Side-chain changes in a minibinder against a MarR-type protein

The target was an HTH marR-type domain-containing protein: MTSRKEELRKVTYGTFSLTQEFRKIQALRKDYDRTAFDILILISSRKRMRPSDIAAALQLNPSSITRRMQALLQEGLVSAEIDPSDQRSSLIALTQNGEEALERYFVRSVDTNDRLLENWSDEELKAFASMLSRYSEALKGWRLGQHPEQKEK

The starting design was a 71-residue minibinder: SDEDDAYRAFQALLEAVNAYNKSGGDPASAERRRRARENFFRVYRRAQERGNEPAVAWMEEHYRLFFGPLQ

Here is the predicted structure of the unmutated complex.
Amino acid sequence: MTSRKEELRKVTYGTFSLTQEFRKIQALRKDYDRTAFDILILISSRKRMRPSDIAAALQLNPSSITRRMQALLQEGLVSAEIDPSDQRSSLIALTQNGEEALERYFVRSVDTNDRLLENWSDEELKAFASMLSRYSEALKGWRLGQHPEQKEK
Amino acid sequence: SDEDDAYRAFQALLEAVNAYNKSGGDPASAERRRRARENFFRVYRRAQERGNEPAVAWMEEHYRLFFGPLQ
């Protein structure tokens, strides 16, 4: 019997569908630079980074990372200094304004979920949050454990 | 040397920009940023006049990353 395979198929199609909806929502939000916030999230976890390392981690080309560095510095969301260990590089860090911008971003995301899930029971919300976290961690672990050649890129 | 001057001028420019942003754009920090930018350009022109292509290229690359092309 293939009951387990049927449920796995539902998960697969569900994640495809979810990905497509996020892309459509992203396209509607013109006042929202997703890449800029991905940069802030990354720096928040790693503290200080070179622009080239940010570009590599987010798979951004040189012109895209340059455009974002200019905007983020001008807006005061990041600070820059010459890398004291390698003067050919700069180090980027989050400012207090950058931390606050990131916090406002997450608060708005929670508010959006409150509206999307307003008709869900507390039990359903708790179960969904738990299962989503478990699946996300499993997927991350699987990706990081893939062939050593993936880490060379 | 032109290389040391380039490093110091760019470092001072970044520090002035960081301080300007932290202050919320107060007039004293705006003046320091303006002076740091002017000094950066002065050092840049001097390196050009001396034909120090490594210093010129270093300054162009670093400035472009945060401020756009030198002009």
């Amino acid at each position: 019997m293939t009951s387990r395979k049927e449920e796995l198929r539902k998960v697969t199609y569900g994640t495809f569908s979810l990905t497509q909806e996020f892309r459509k929502i992203q396209a509607l939000r013109k006042d929202y630079d997703r890449t800029a916030f991905d940069i802030l999230i990354l720096i928040s976890s790693r503290k200080r980074m070179r622009p080239s390392d940010i570009a590599a981690a987010l798979q951004l080309n040189p012109s895209s990372i340059t455009r974002r560095m200019q905007a983020l510095l001008q807006e005061g969301l990041v600070s820059a200094e010459i890398d004291p260990s390698d003067q050919r590089s700069s180090l980027i860090a989050l400012t207090q304004n950058g931390e606050e911008a990131l916090e406002r971003y997450f608060v708005r995301s929670v508010d959006t979920n409150d509206r999307l899930l307003e008709n869900w029971s507390d039990e359903e919300l708790k179960a969904f949050a738990s299962m989503l976290s478990r699946y996300s961690e499993a997927l991350k672990g699987w990706r990081l454990g893939q062939h050593p050649e993936q880490k060379e890129k | 040397s032109d290389e040391d001057d380039a490093y110091r001028a760019f470092q001072a420019l970044l520090e002035a920009v960081n301080a300007y942003n932290k202050s919320g754009g107060d007039p004293a920090s705006a003046e320091r940023r303006r002076r740091a930018r002017e000094n950066f350009f002065r050092v840049y022109r001097r390196a050009q006049e001396r034909g120090n292509e490594p210093a010129v290229a270093w300054m162009e690359e670093h400035y472009r990353l945060f401020f756009g092309p030198l002009q």

The site took in a target helix bearing Met69, Gln70 and Leu73, strand residues Ser79 to Ile82, Ser90 and Ile92, and a loop bearing Gln87 and Arg88. The binder met it with its first and third helices. Nothing was measured at the bench; all structures and effects on binding were computed. Each trial was compared with the parent sequence, the best design up to that point.

Trial 1 changed Asn18 to Ser in the binder's first helix, where Asn had rested against target Ser79 and hydrogen-bonded to the backbone of Ala80. The variant ranked far lower and could not be placed reliably on the target. Ser was probably too short to reach that backbone.

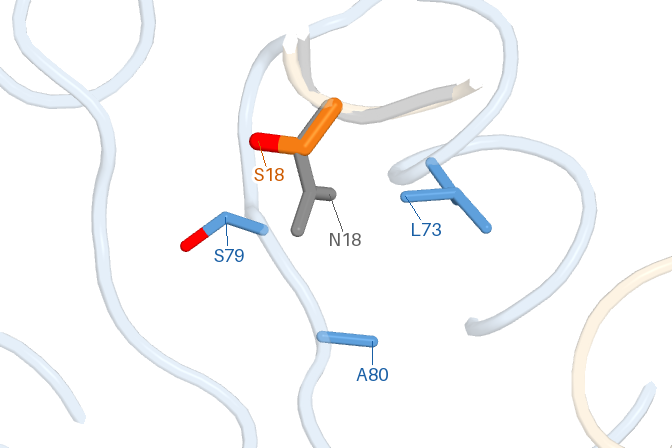
Asn18 to Ser, overlaid on the parent pose near target Leu73, Ser79 and Ala80, with the old side chain gray, the new one orange and target residues blue. Only one of the repeated predictions is pictured each time, with dashes for its possible hydrogen bonds; a bond that most other predictions lack is treated as absent in the text.

Trial 2 changed both Phe66 and Phe67 to Met in the third helix. Phe66 had sat among target Met69, Leu73, Ala80, Ser90 and Ile92, and Phe67 against Leu73. Predicted binding was much weaker, with no dependable pose. Flexible chains may have replaced the rings poorly on this largely nonpolar patch, though the trial did not separate the two changes.

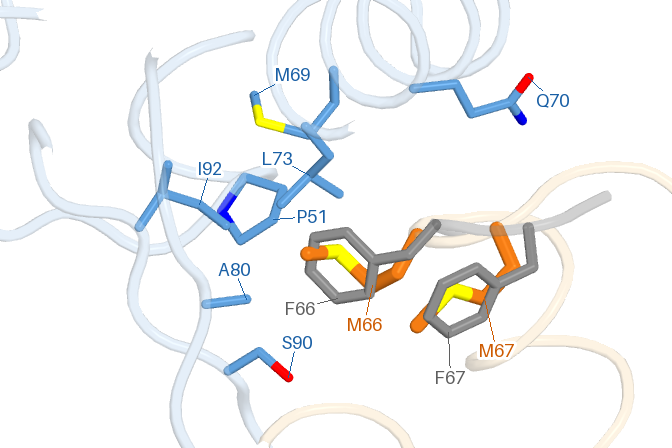
Phe66 to Met and Phe67 to Met, with target Met69, Leu73, Ala80 and Ile92.

Trial 3 changed Tyr7 to Ile and Gln11 to Arg in the first helix. Tyr7 had lain against target Ile82 and Gln87, while Gln11 only grazed Ile82. The design ranked higher, and both changes were carried forward. Ile7 kept the Gln87 contact, and Arg11 lay along Ile82 and hydrogen-bonded to Gln87, although binder His62 stopped packing against target Arg88. Arg's long stem and polar tip plausibly suited these neighbours, but neither change could be credited alone.

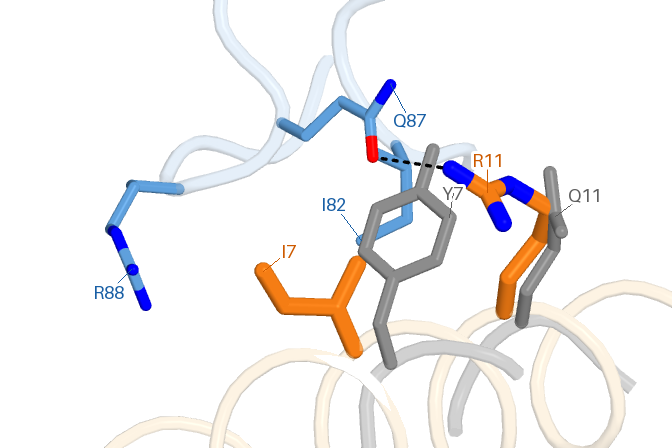
Tyr7 to Ile and Gln11 to Arg, with target Ile82, Gln87 and Arg88.

In trial 4, the change was Phe67 to Ile, replacing the ring beside target Leu73. This ranked far worse, and the binder's placement became uncertain. Hydrophobicity alone was apparently insufficient: Ile is shorter, branches near the backbone and has no flat face.

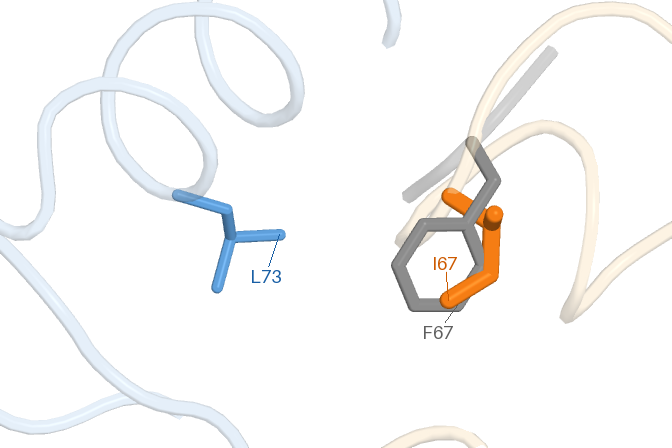
Phe67 to Ile beside target Leu73.

Trial 5 combined Phe10 to Tyr with Leu65 to Lys. Phe10, in the first helix, had touched target Ile82, and Leu65, in the third, had touched Pro51, Thr66 and Met69. Predicted binding was weaker. Tyr10 still met Ile82, but Lys65 gave up the packing for a hydrogen bond to the backbone of target Arg88. Elsewhere in the binder, His62 regained its packing against Arg88 and Arg11 lost its bond to Gln87. The new contacts perhaps failed to repay these losses, though Tyr may also have contributed.

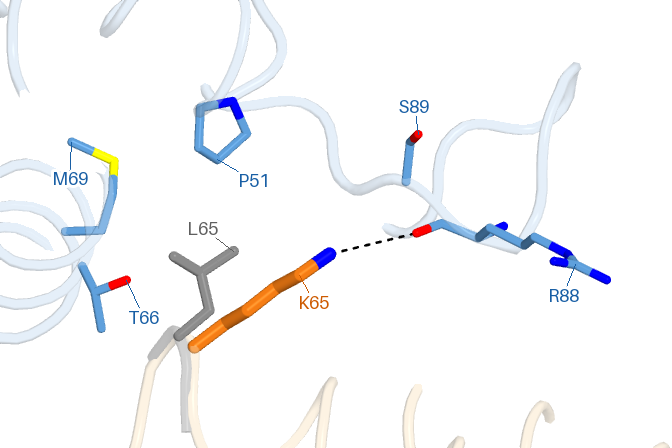
Leu65 to Lys, with target Pro51, Thr66, Met69 and Arg88.

Trial 6 changed Leu65 to Val, at that same patch around target Pro51, and Gly68 to Met, at a loop position that had brushed target Gln70. The pair ranked much lower and gave no trustworthy complex. Val may have fallen short of the patch, or the loop may have needed glycine's flexibility.

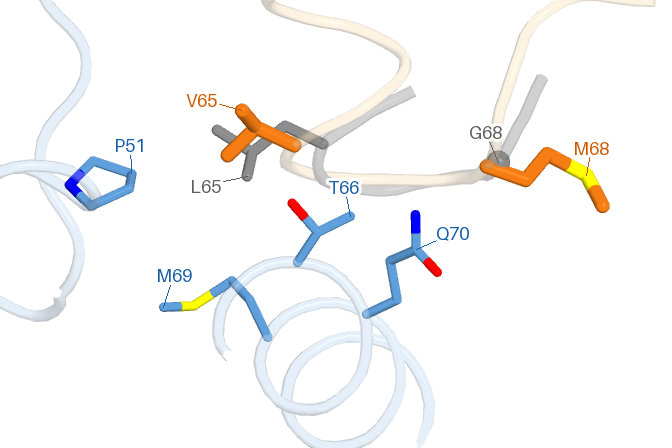
Leu65 to Val and Gly68 to Met, with target Pro51, Thr66, Met69 and Gln70.

Trial 7 changed Phe67 to Lys, again at the contact with target Leu73. Predicted binding was far weaker, and the pose was unresolved. A charged tip is a poor partner for leucine, and together with the Ile result this suggested that the ring's shape mattered.

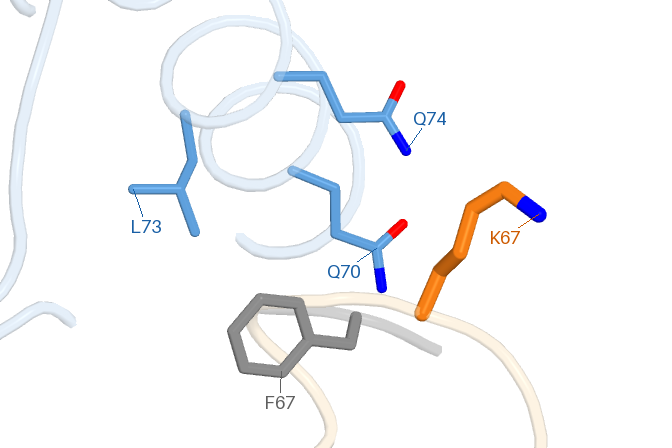
Phe67 to Lys near target Gln70, Leu73 and Gln74.

Trial 8 paired Asn18 to Tyr with Phe66 to Asn. The old residues had supplied, respectively, the bond to target Ala80 and the packing between Met69, Leu73 and Ile92. The variant ranked far worse, without a credible docking arrangement. Either a bulky ring at a backbone bond or a small amide in a nonpolar pocket could have been responsible.

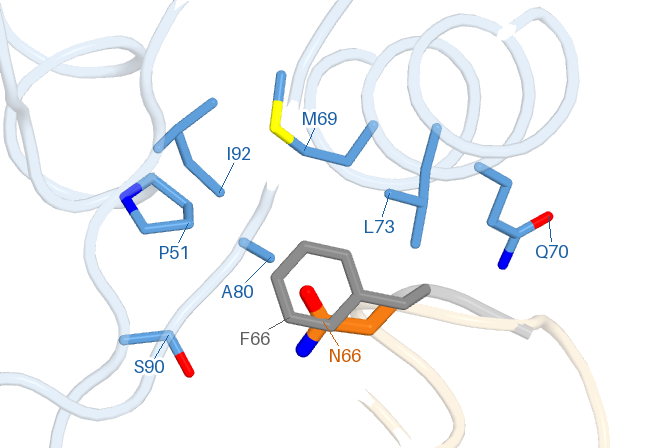
Phe66 to Asn, overlaid on the parent pose among target Met69, Leu73, Ala80 and Ile92.

Trial 9 changed only Phe66 to Lys, in the pocket lined by target Met69, Leu73 and Ile92. It ranked much lower, and no reliable pose emerged. Burying a charge where the ring had been was probably too costly.

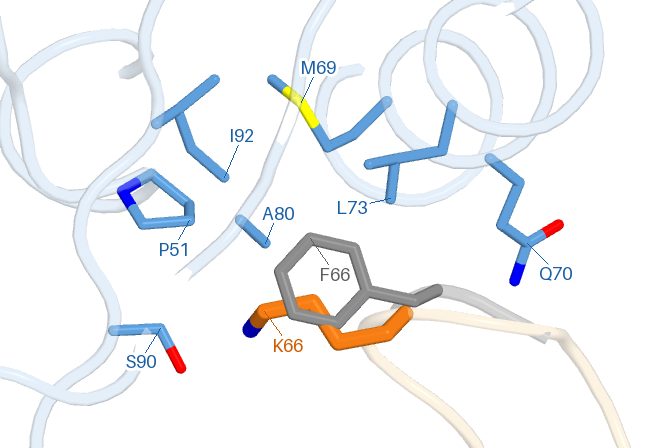
Phe66 to Lys among target Met69, Leu73, Ala80 and Ile92.

Trial 10 changed Glu3 to Gln and Asn21 to Thr in the first helix. Glu3 had skimmed target Arg88, whereas Asn21 had hydrogen-bonded to the Leu73 backbone and leaned on Gly76. Predicted binding was much weaker, leaving the new contacts uncertain. Loss of the Asn amide seemed the likelier cause, given Thr's shorter reach, but it was not tested alone.

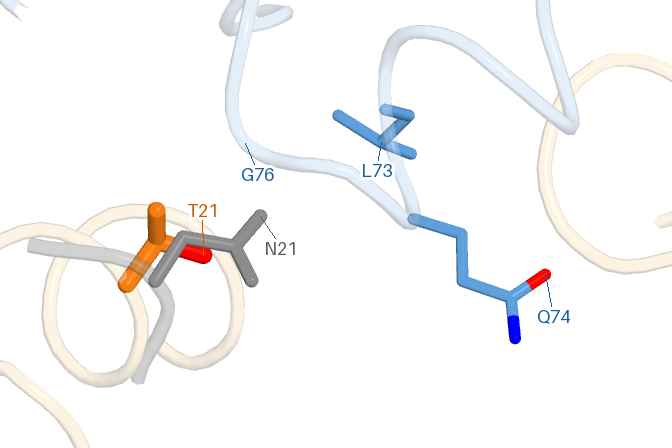
Asn21 to Thr near target Leu73, Gln74 and Gly76.

In trial 11, Arg11 to Tyr replaced the side chain that lay on target Ile82 and bonded to Gln87. The design ranked far lower and had no convincing placement. A rigid ring presumably could not follow Arg's path to both partners.

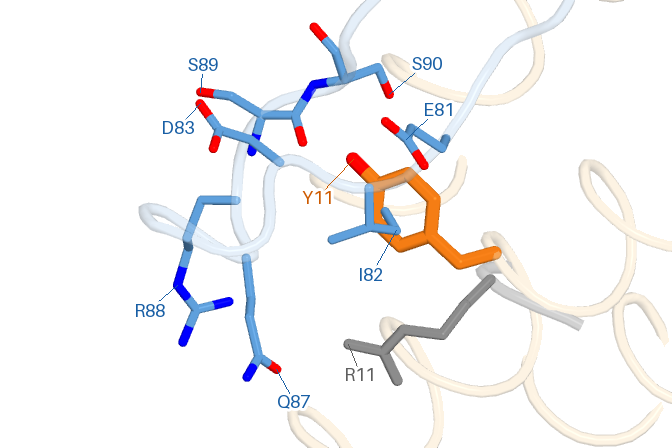
Arg11 to Tyr, overlaid on the parent pose near target Ile82 and Gln87.

Trial 12 changed Ile7 to Thr and His62 to Val. Ile7 had touched target Gln87, and His62, in the third helix, had hydrogen-bonded to the Arg88 backbone. The result ranked much worse, with the pose in doubt. Val's side chain cannot hydrogen-bond, and Thr offers less nonpolar surface than Ile, so either might have loosened the hold on the target loop.

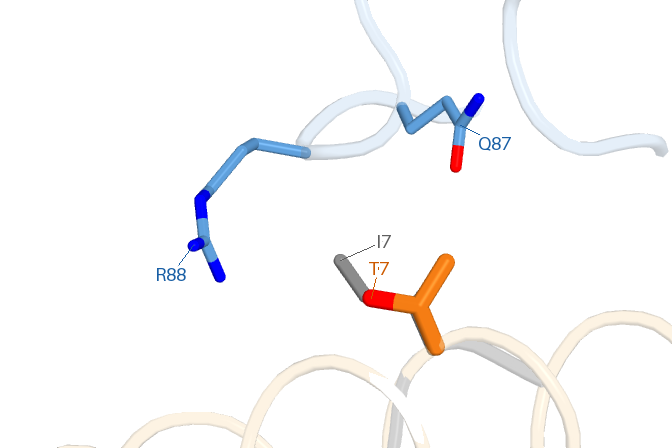
Ile7 to Thr, overlaid on the parent pose beside target Gln87 and Arg88.

Trial 13 made the change Phe66 to Met on its own, where the ring had contacted target Met69, Leu73, Ala80, Ser90 and Ile92. Predicted binding was far weaker. The new side chain still reached Leu73, Ala80 and Ile92, but no longer Met69 or Ser90. Even a sizeable nonpolar residue seemed to underfill this pocket, which could also have accounted for trial 2.

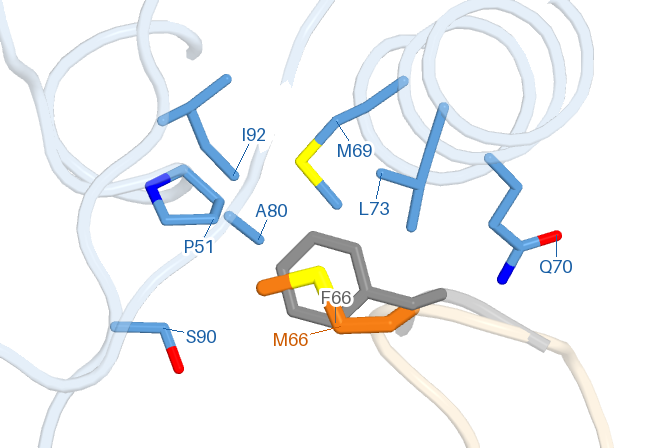
Phe66 to Met among target Met69, Leu73, Ala80, Ser90 and Ile92.

Trial 14 combined Arg11 to His with Asn21 to Tyr, replacing the hydrogen-bond partners of target Gln87 and the Leu73 backbone. It ranked far lower, and the complex was too uncertain to read. His may have been too short, or Tyr too bulky for the close approach to target Gly76.

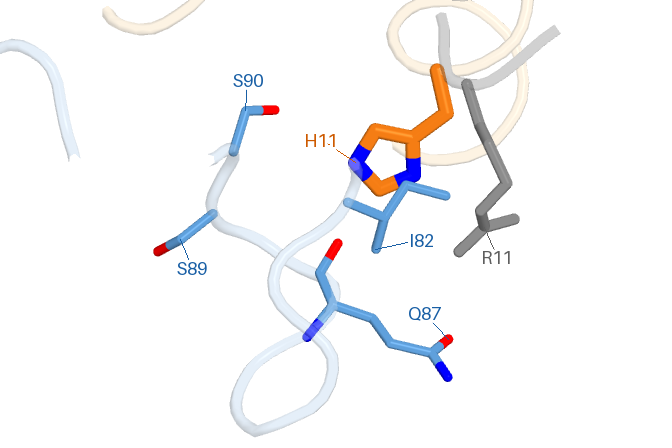
Arg11 to His near target Ile82 and Gln87.

Trial 15 changed Glu3 to Arg and Leu14 to Val. Glu3 had scarcely reached target Arg88, while Leu14, midway along the first helix, had rested on Ala80 and Glu81. Predicted binding was much weaker, with no settled pose. Repulsion between the new Arg and target Arg88 was possible, as was a gap left by the smaller Val.

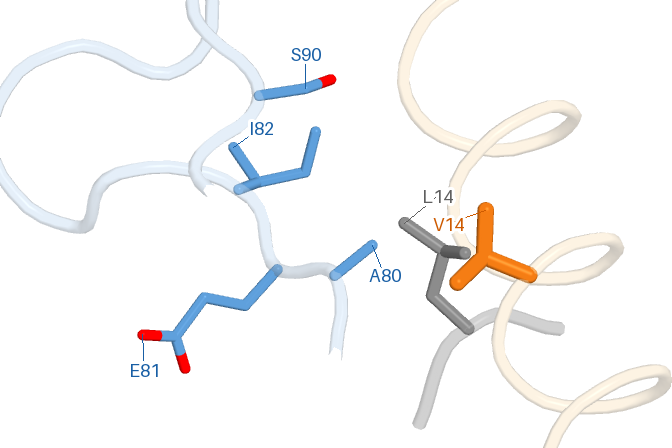
Leu14 to Val near target Ala80, Glu81 and Ile82.

Trial 16 changed Leu14 to Arg, over the same target Ala80 and Glu81. The variant ranked far worse and could not be positioned with confidence. Although Glu81 offered an opposite charge, the space against the strand probably suited a compact nonpolar side chain better.

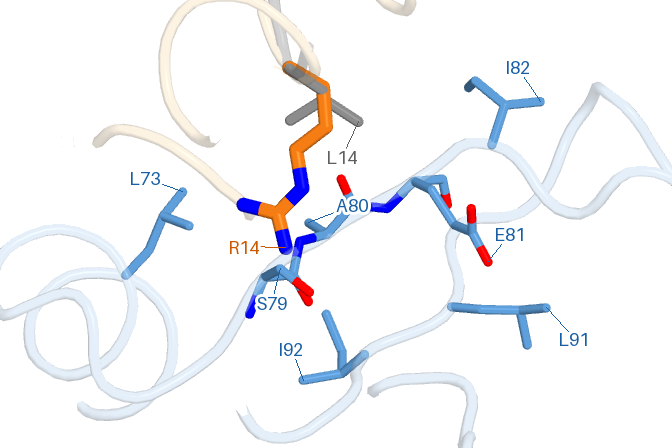
Leu14 to Arg, overlaid on the parent pose near target Ala80, Glu81 and Ile82.

Trial 17 changed His62 to Arg, where His had bonded to the backbone of target Arg88. Predicted binding was stronger, and the change was kept. Arg62 hydrogen-bonded to target Ser90, while binder Trp58 gained a bond to the Arg88 backbone. The longer side chain seemed to add a link to the strand while Trp58 took over at the loop.

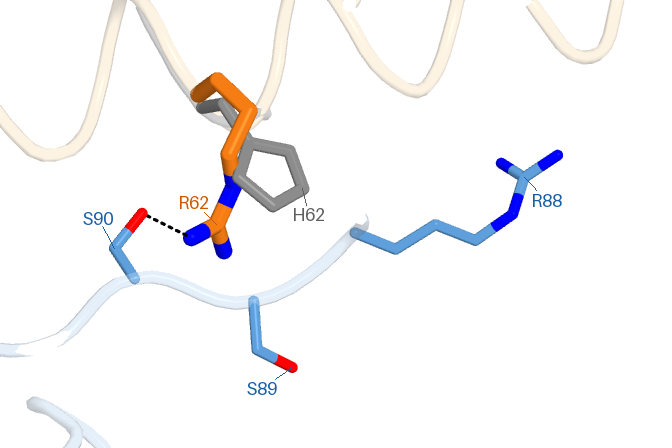
His62 to Arg near target Arg88, Ser89 and Ser90.

The best design carried Tyr7 to Ile, Gln11 to Arg and His62 to Arg. It ranked far higher than the start and had a confidently predicted interface. Its sequence was: SDEDDAIRAFRALLEAVNAYNKSGGDPASAERRRRARENFFRVYRRAQERGNEPAVAWMEERYRLFFGPLQ

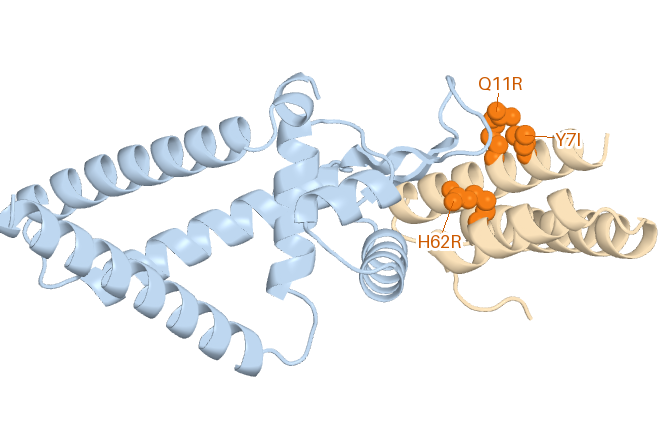
The final complex, with the target pale blue, the binder pale orange and the side chains that differ from the start as orange spheres.

Overall, the predictions favored an aromatic anchor on the binder's third helix, with Phe66 in the pocket around target Met69, Leu73 and Ile92, and Phe67 against Leu73. On the first helix they favored Leu14 against the target strand and the Asn18 amide at the Ala80 backbone. Nonpolar Leu65 and backbone-bonding Asn21 also looked worth keeping, although each was changed only in pairs. Long hydrogen-bond donors suited the polar edge: Arg11, introduced with Ile7, reached target Gln87, and Arg62 reached Ser90. The changes to avoid were slimmer or charged replacements for either anchoring ring, Arg at position 14, a shorter side chain at 18 and an aromatic one at 11.